# A nanobody against the TrpR-related protein YerC/YecD

The target is the TrpR-related protein YerC/YecD from an unclassified Bacillota bacterium, possibly just one domain of it. The binder is a 120-residue nanobody.

Target sequence: MDDKYLMLYEAFLTCESQDEIRVFLEDVCTYKEIEAMADRLWVARLLSAGYTYEHIEKMTSISSATISRVNRCLIKGNGGYRNVLEKSGTK

Starting nanobody: QVQLQESGGGLVQAGGSLRLSCAASGSLAAYKVVGWYRQAPGKQRELVAAILNLRFTNYANSVKGRFTISRDNAANTVYLQMNSLKPEDTAVYYCNVDRPLPGGRIDEYWGQGTQVTVSS

Predicted starting complex, target first:
Amino acid sequence: MDDKYLMLYEAFLTCESQDEIRVFLEDVCTYKEIEAMADRLWVARLLSAGYTYEHIEKMTSISSATISRVNRCLIKGNGGYRNVLEKSGTK
Amino acid sequence: QVQLQESGGGLVQAGGSLRLSCAASGSLAAYKVVGWYRQAPGKQRELVAAILNLRFTNYANSVKGRFTISRDNAANTVYLQMNSLKPEDTAVYYCNVDRPLPGGRIDEYWGQGTQVTVSS
């Protein structure tokens, strides 16, 4: 196992509040990288709520390619979206 | 079926503030997304702010930090607080609610719109 990836995962587990996560992400990521992650999670929530690609594009201006990628991860991914959405009380 | 009525629009100087209201004739909790859109002359209607599942907010990049969406469940009313207004915010503002239906259809309702004009 690559130690730098384990170190990254452990760093997230070390954060104990939203504010600590925000500050860590702001140091590690560019603004655009954070925005893209937030957009993908927003799309995941809309897809899980039953919205169609067409309506999500209209609502958000996020590309159909991005929506399709998120949907594939929801259905056939590693369970990352599903786990987060279930634990956060949406659906 | 719900009816939506916007109020609070008008003429304001750049840098000023307005608070838009949208009164609903029925329960807003029946809808998954409640929000505000705007349409400027010659442009497509765009999302301004939305609340998903009574909890999560999303803002257009052009309004982040200046506009705040909120709701009052007891009053069945949605608000848009608009601060630090710019001439580019000039548009007709629409209240909207929607929810998905079986078969890929969307049950949605729009208000008639309220004009916001920001002069320099």

The site spans the target helix bearing W42, R45 and L46, the following loop with G50 and Y51, and a second helix with H55 and M59. Numbering runs sequentially along each chain, not by an antibody scheme.

All structures here are predictions, and every effect on binding is computed from them rather than measured. Each variant is compared with the baseline, the best design up to that point.

## Around the W42 helix and the Y51 loop

What does A50Y do in CDR2?

Result: It is predicted to be deleterious. Binder A50 only grazes target W42, and with tyrosine the complex cannot be modelled reliably. There may be no room for a large ring.

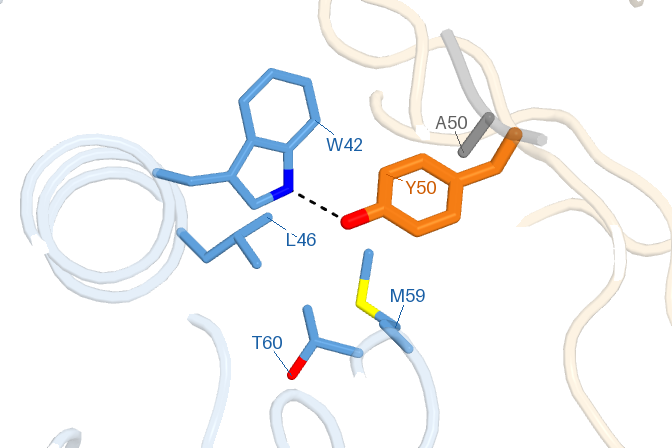
A50Y near target W42, L46, M59 and T60, with the old side chain gray, the new one orange and target residues blue. In every panel, a dashed line is a polar contact in that particular model; the text follows the consensus of the predictions, so the two can differ.

How do P100D and I106L fare together in CDR3?

Result: Predicted affinity is much lower. Binder P100 rests on target G50 and Y51, and binder I106 on target Y51 and H55. The variant has no dependable placement, and this pairing cannot show which edit is responsible.

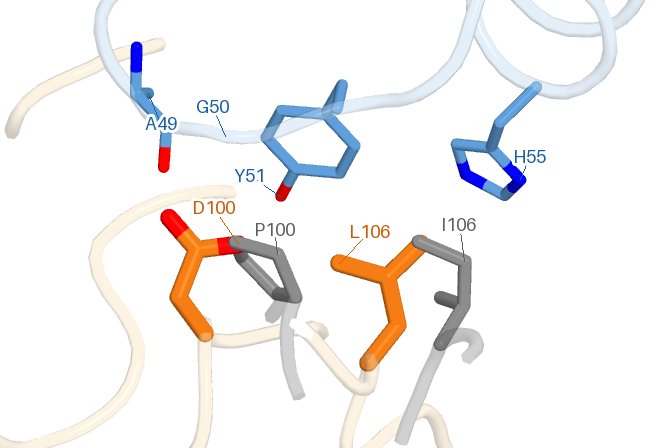
P100D and I106L, laid onto the baseline pose, near target A49, G50, Y51 and H55.

What follows from T57D in CDR2?

Result: The variant is inferior by the score. Binder T57 makes only marginal contact with target W42, which does little to explain why the binding mode becomes uncertain.

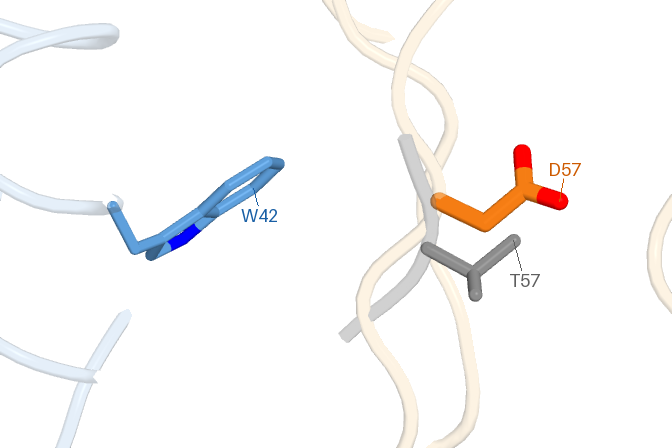
T57D near target W42.

What about L52R in CDR2 with D98N in CDR3?

Result: The pair is expected to reduce affinity sharply, and no convincing complex emerges. In the baseline, binder L52 lies against target W42, R45 and L46, while binder D98 hydrogen-bonds to target Y51 and H55. A positive charge beside target R45 could be unfavorable, but the edits are not separated here.

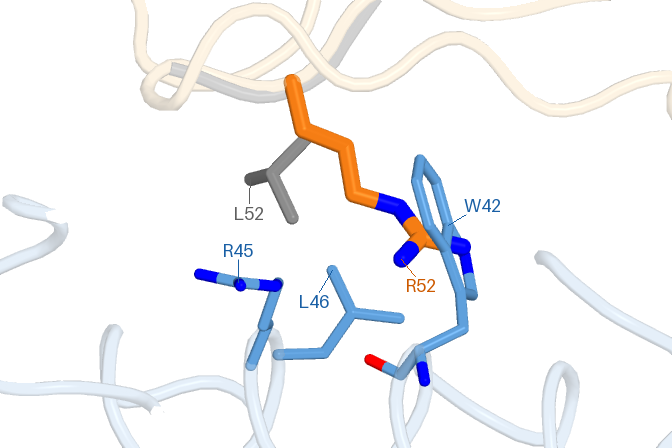
L52R, laid onto the baseline pose, near target W42, R45 and L46.

How does F56P affect the design?

Result: Predicted affinity is lower. Binder F56 in CDR2 covers target W42, R45 and T90, and with proline the docking is unresolved. Proline removes the aromatic surface and restricts the backbone, and either could matter.

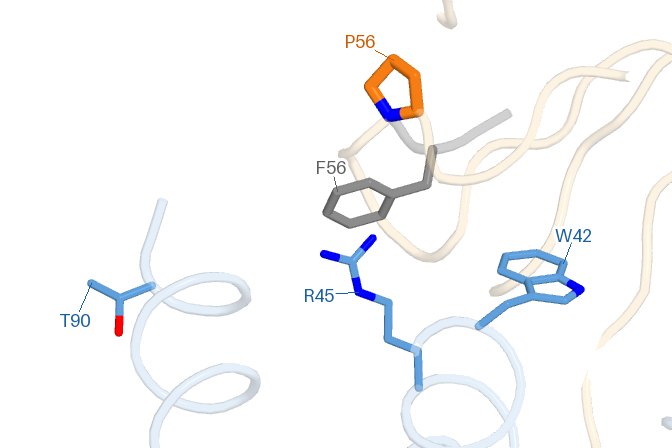
F56P near target W42, R45 and T90.

## CDR3 and target Y51

What happens with R99G?

Result: It is predicted to be strongly deleterious, with no trustworthy pose. Binder R99 scarcely reaches target Y51, so direct contact explains little. Glycine may loosen the loop that positions its neighbors.

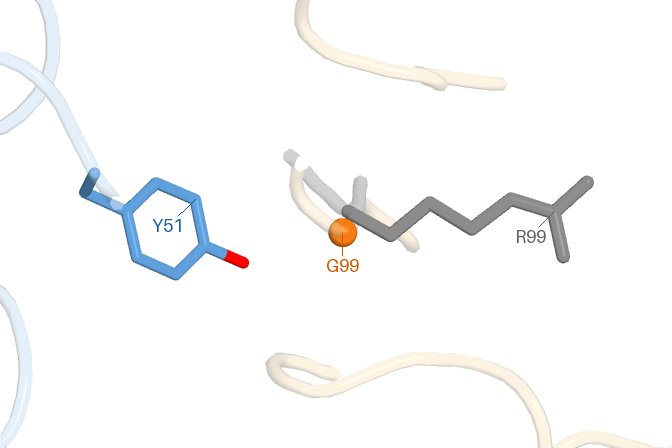
R99G near target Y51.

What do D98N and I106L do together?

Result: The variant is far superior by the score and becomes the baseline. Binder N98 still lies against target Y51 and keeps both hydrogen bonds to it, one through the backbone, while the bond to target H55 goes. Binder L106 contacts target Y51 and H55 as isoleucine did, and binder K32 gains a hydrogen bond to the backbone of target A49.

A neutral amide may be easier to bury than a carboxylate, or leucine may fit better, but neither edit is tested alone. Both appeared earlier in losing pairs, so a poor combination need not rule out its parts.

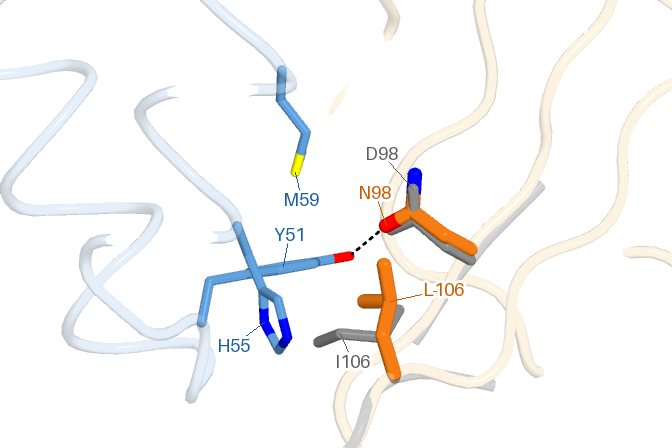
D98N and I106L near target Y51, H55 and M59.

How does P100L compare with this baseline?

Result: Predicted affinity falls steeply. Binder P100 sits against target G50 and Y51, whereas the leucine variant cannot be placed with confidence. A nonpolar side chain alone is apparently not enough.

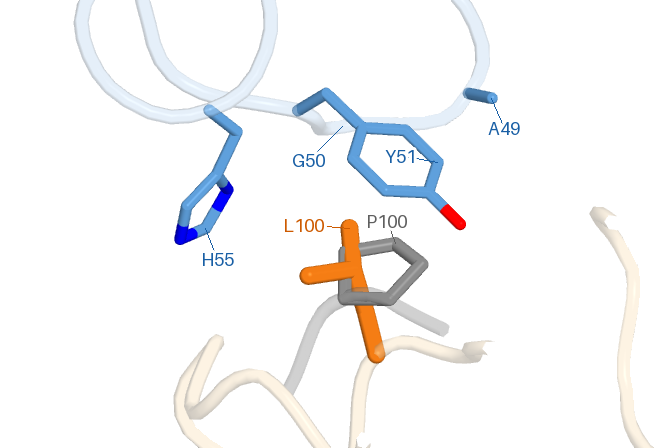
P100L near target A49, G50, Y51 and H55.

And P100D as a single edit?

Result: It is expected to reduce affinity greatly. Aspartate puts a charge where proline meets target G50 and Y51, and the pose is again uncertain. Since the baseline already has L106, this points to P100D as the likely problem in their earlier pairing.

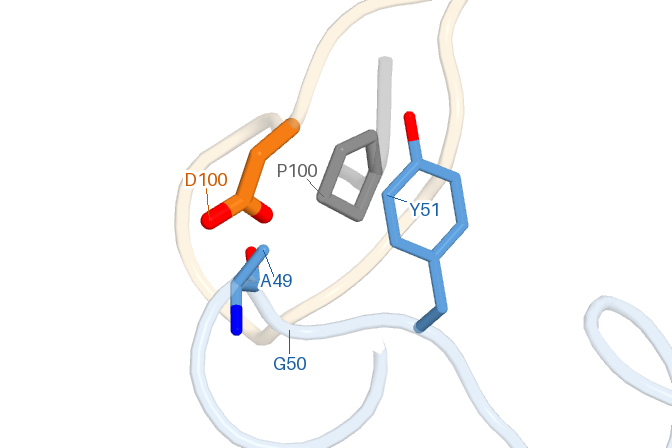
P100D, laid onto the baseline pose, near target A49, G50 and Y51.

What is the effect of N98M?

Result: The variant is far inferior by the score and yields no reliable complex. Methionine is longer than asparagine and cannot reproduce its side-chain hydrogen bond to target Y51, which suggests a need for a short polar group.

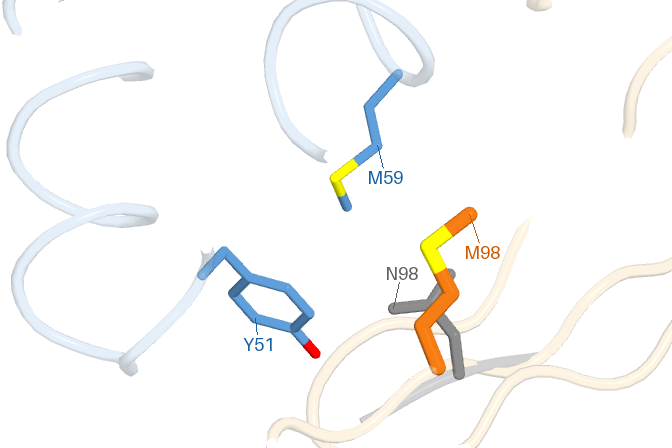
N98M near target Y51 and M59.

## CDR1 and CDR2

How do R55Y and F56V fare together in CDR2?

Result: They are predicted to be highly deleterious, leaving the binder's position unclear. In the baseline, binder R55 hydrogen-bonds to the backbone of target S88, and binder F56 leans on target W42 and R45. Losing either interaction could be to blame.

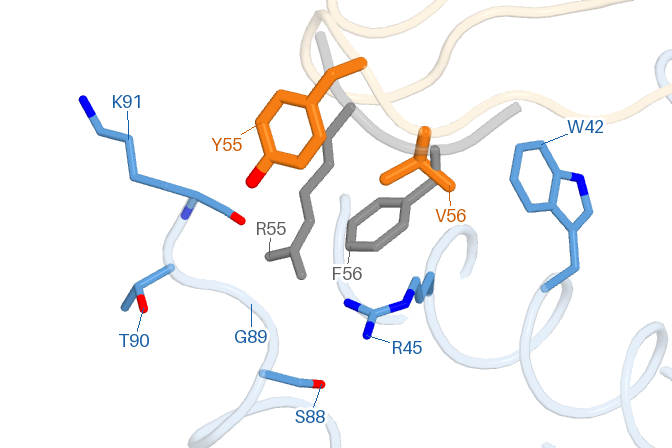
R55Y and F56V, laid onto the baseline pose, near target W42, R45 and S88 through K91.

What does K32I do in CDR1?

Result: Predicted affinity is higher, and the edit is carried forward. Isoleucine keeps the contact with target Y51 but gives up lysine's hydrogen bond to the backbone of target A49. Binder V33 also loses contact with target M59, and binder N61 its hydrogen bonds to target Y31 and E35. These losses do not explain a gain, though a nonpolar side chain may suit the Y51 ring better.

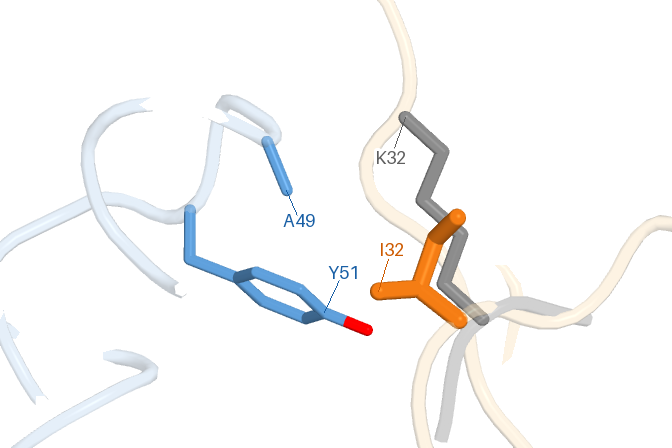
K32I near target A49 and Y51.

What comes of F56S in CDR2?

Result: It is expected to reduce affinity substantially. Serine still touches target W42 and trades packing against target R45 for a hydrogen bond. Elsewhere, binder N61 regains its bond to target E35, and binder K64 loses one to target Y31. Taken with the proline variant, this suggests that a broad side chain is valuable here.

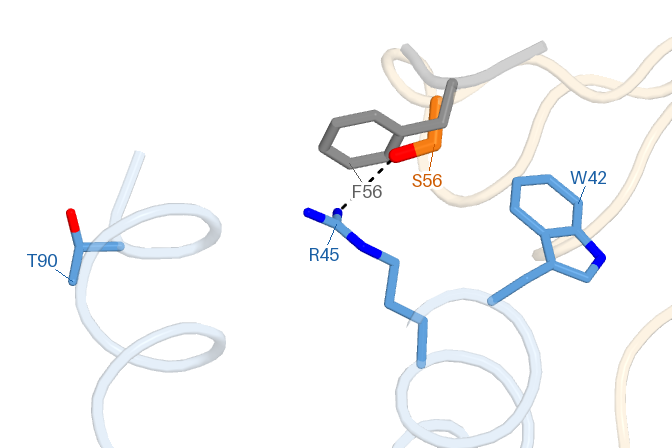
F56S near target W42, R45 and T90.

How does L52M compare?

Result: It is predicted to be neutral, so the baseline keeps leucine. Methionine, also nonpolar and similar in size, meets the same target residues: W42, R45 and L46.

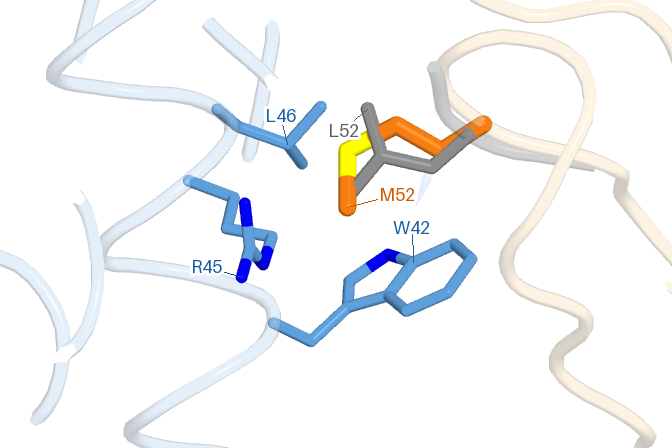
L52M near target W42, R45 and L46.

And L52Y?

Result: Predicted affinity is far lower. Tyrosine keeps those contacts, reaches target A49 and hydrogen-bonds to the backbone of target R45. Binder R55 also gains contact with target K91, and binder N61 a hydrogen bond to target E35. The added contacts do not account for the drop, but the ring may be too bulky for a spot that accepts leucine and methionine.

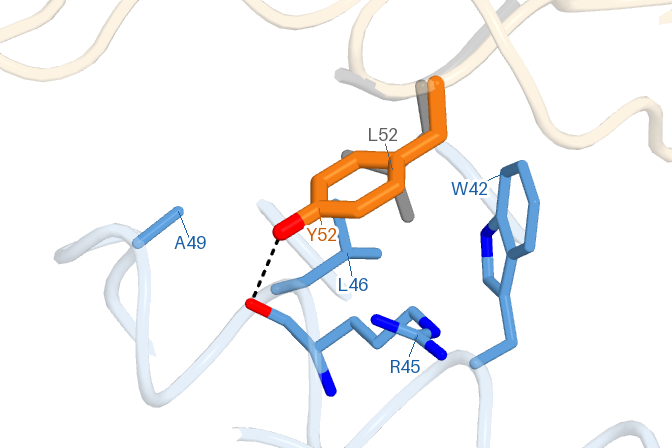
L52Y near target W42, R45, L46 and A49.

## The loops facing target G50 and R45

What does P100K do in CDR3?

Result: It is predicted to be severely deleterious. With long, charged lysine replacing proline against target G50 and Y51, no credible binding mode is found.

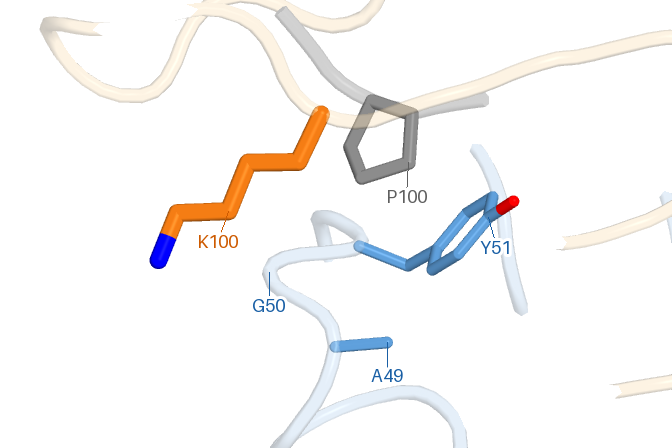
P100K near target A49, G50 and Y51.

What about P100Y?

Result: The variant is inferior by the score. Tyrosine retains target G50 and Y51, extends to target T52 and H55, and hydrogen-bonds to H55. Binder I32 gains contact with target A49, but binder L106 loses target Y51, and binder K64 its bond to target Y31. Nonpolar, charged and aromatic replacements all fall short, so proline's compact ring and constrained backbone probably matter.

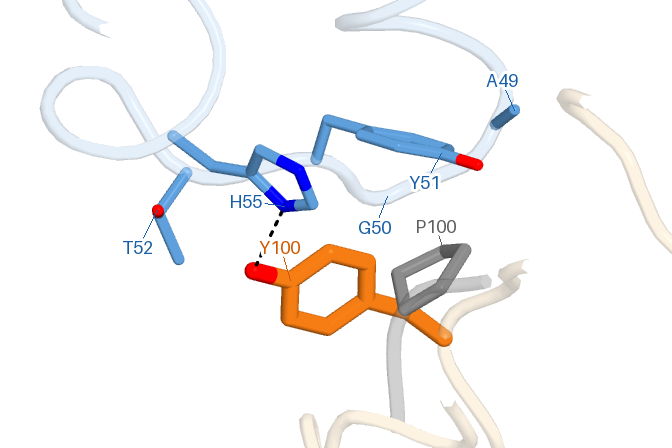
P100Y near target A49, G50, Y51, T52 and H55.

What is the effect of N53D in CDR2?

Result: It is expected to enhance affinity and is kept. Binder N53 only brushes target R45 and T90, whereas aspartate forms a salt bridge with R45, a plausible source of the gain.

The wider interface shifts too. Binder Y37 meets target M59, binder P100 meets target A49, and binder K64 forms a salt bridge with target E35. Binder V33, L52 and R55 lose their contacts with target Y51, L46 and S88, respectively.

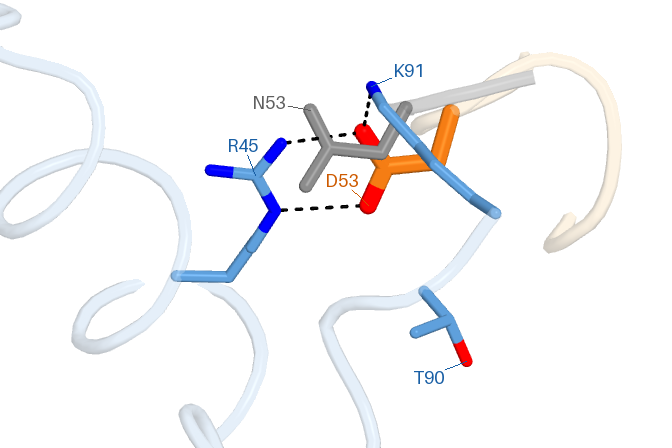
N53D near target R45, T90 and K91.

## The interface as a whole

The best design carries K32I, N53D, D98N and I106L. It is far superior to the start by the score, and its interface is predicted with confidence.

Final nanobody: QVQLQESGGGLVQAGGSLRLSCAASGSLAAYIVVGWYRQAPGKQRELVAAILDLRFTNYANSVKGRFTISRDNAANTVYLQMNSLKPEDTAVYYCNVNRPLPGGRLDEYWGQGTQVTVSS

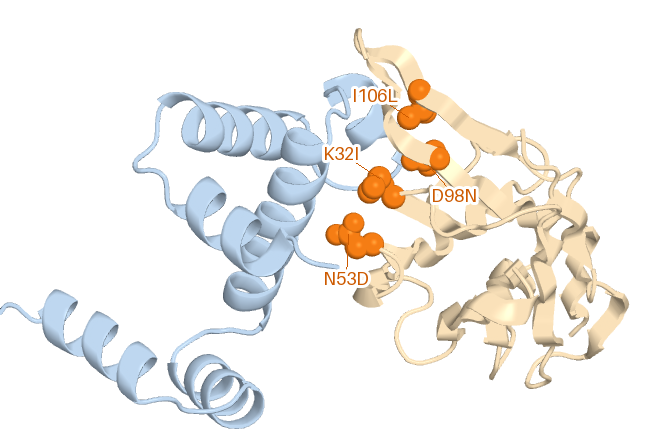
The final complex, with the target pale blue, the binder pale orange and side chains that differ from the start as orange spheres.

What does this target want from a binder?

The predictions favor surrounding target Y51 with nonpolar side chains at binder positions 32 and 106, proline at 100 and a short hydrogen-bonding residue at 98. Support for N98 and L106 over the starting residues applies to them as a pair.

At target W42 and R45, they favor leucine or methionine at binder position 52 and aspartate at 53 to pair with the arginine. Binder N58 also lies against W42. Binder F56 and R99 appear worth keeping, although neither is among the final model's main contacts. From the framework, binder Y37 engages target M59, and binder K64 engages target Y31 and E35, though neither position is varied here.

The predictions disfavor tyrosine at binder positions 50 and 52, serine or proline at 56, aspartate at 57, methionine at 98, glycine at 99 and every replacement tried for P100. Extra contacts alone do not ensure higher predicted affinity, and the size, shape and charge of each side chain appear to be better guides.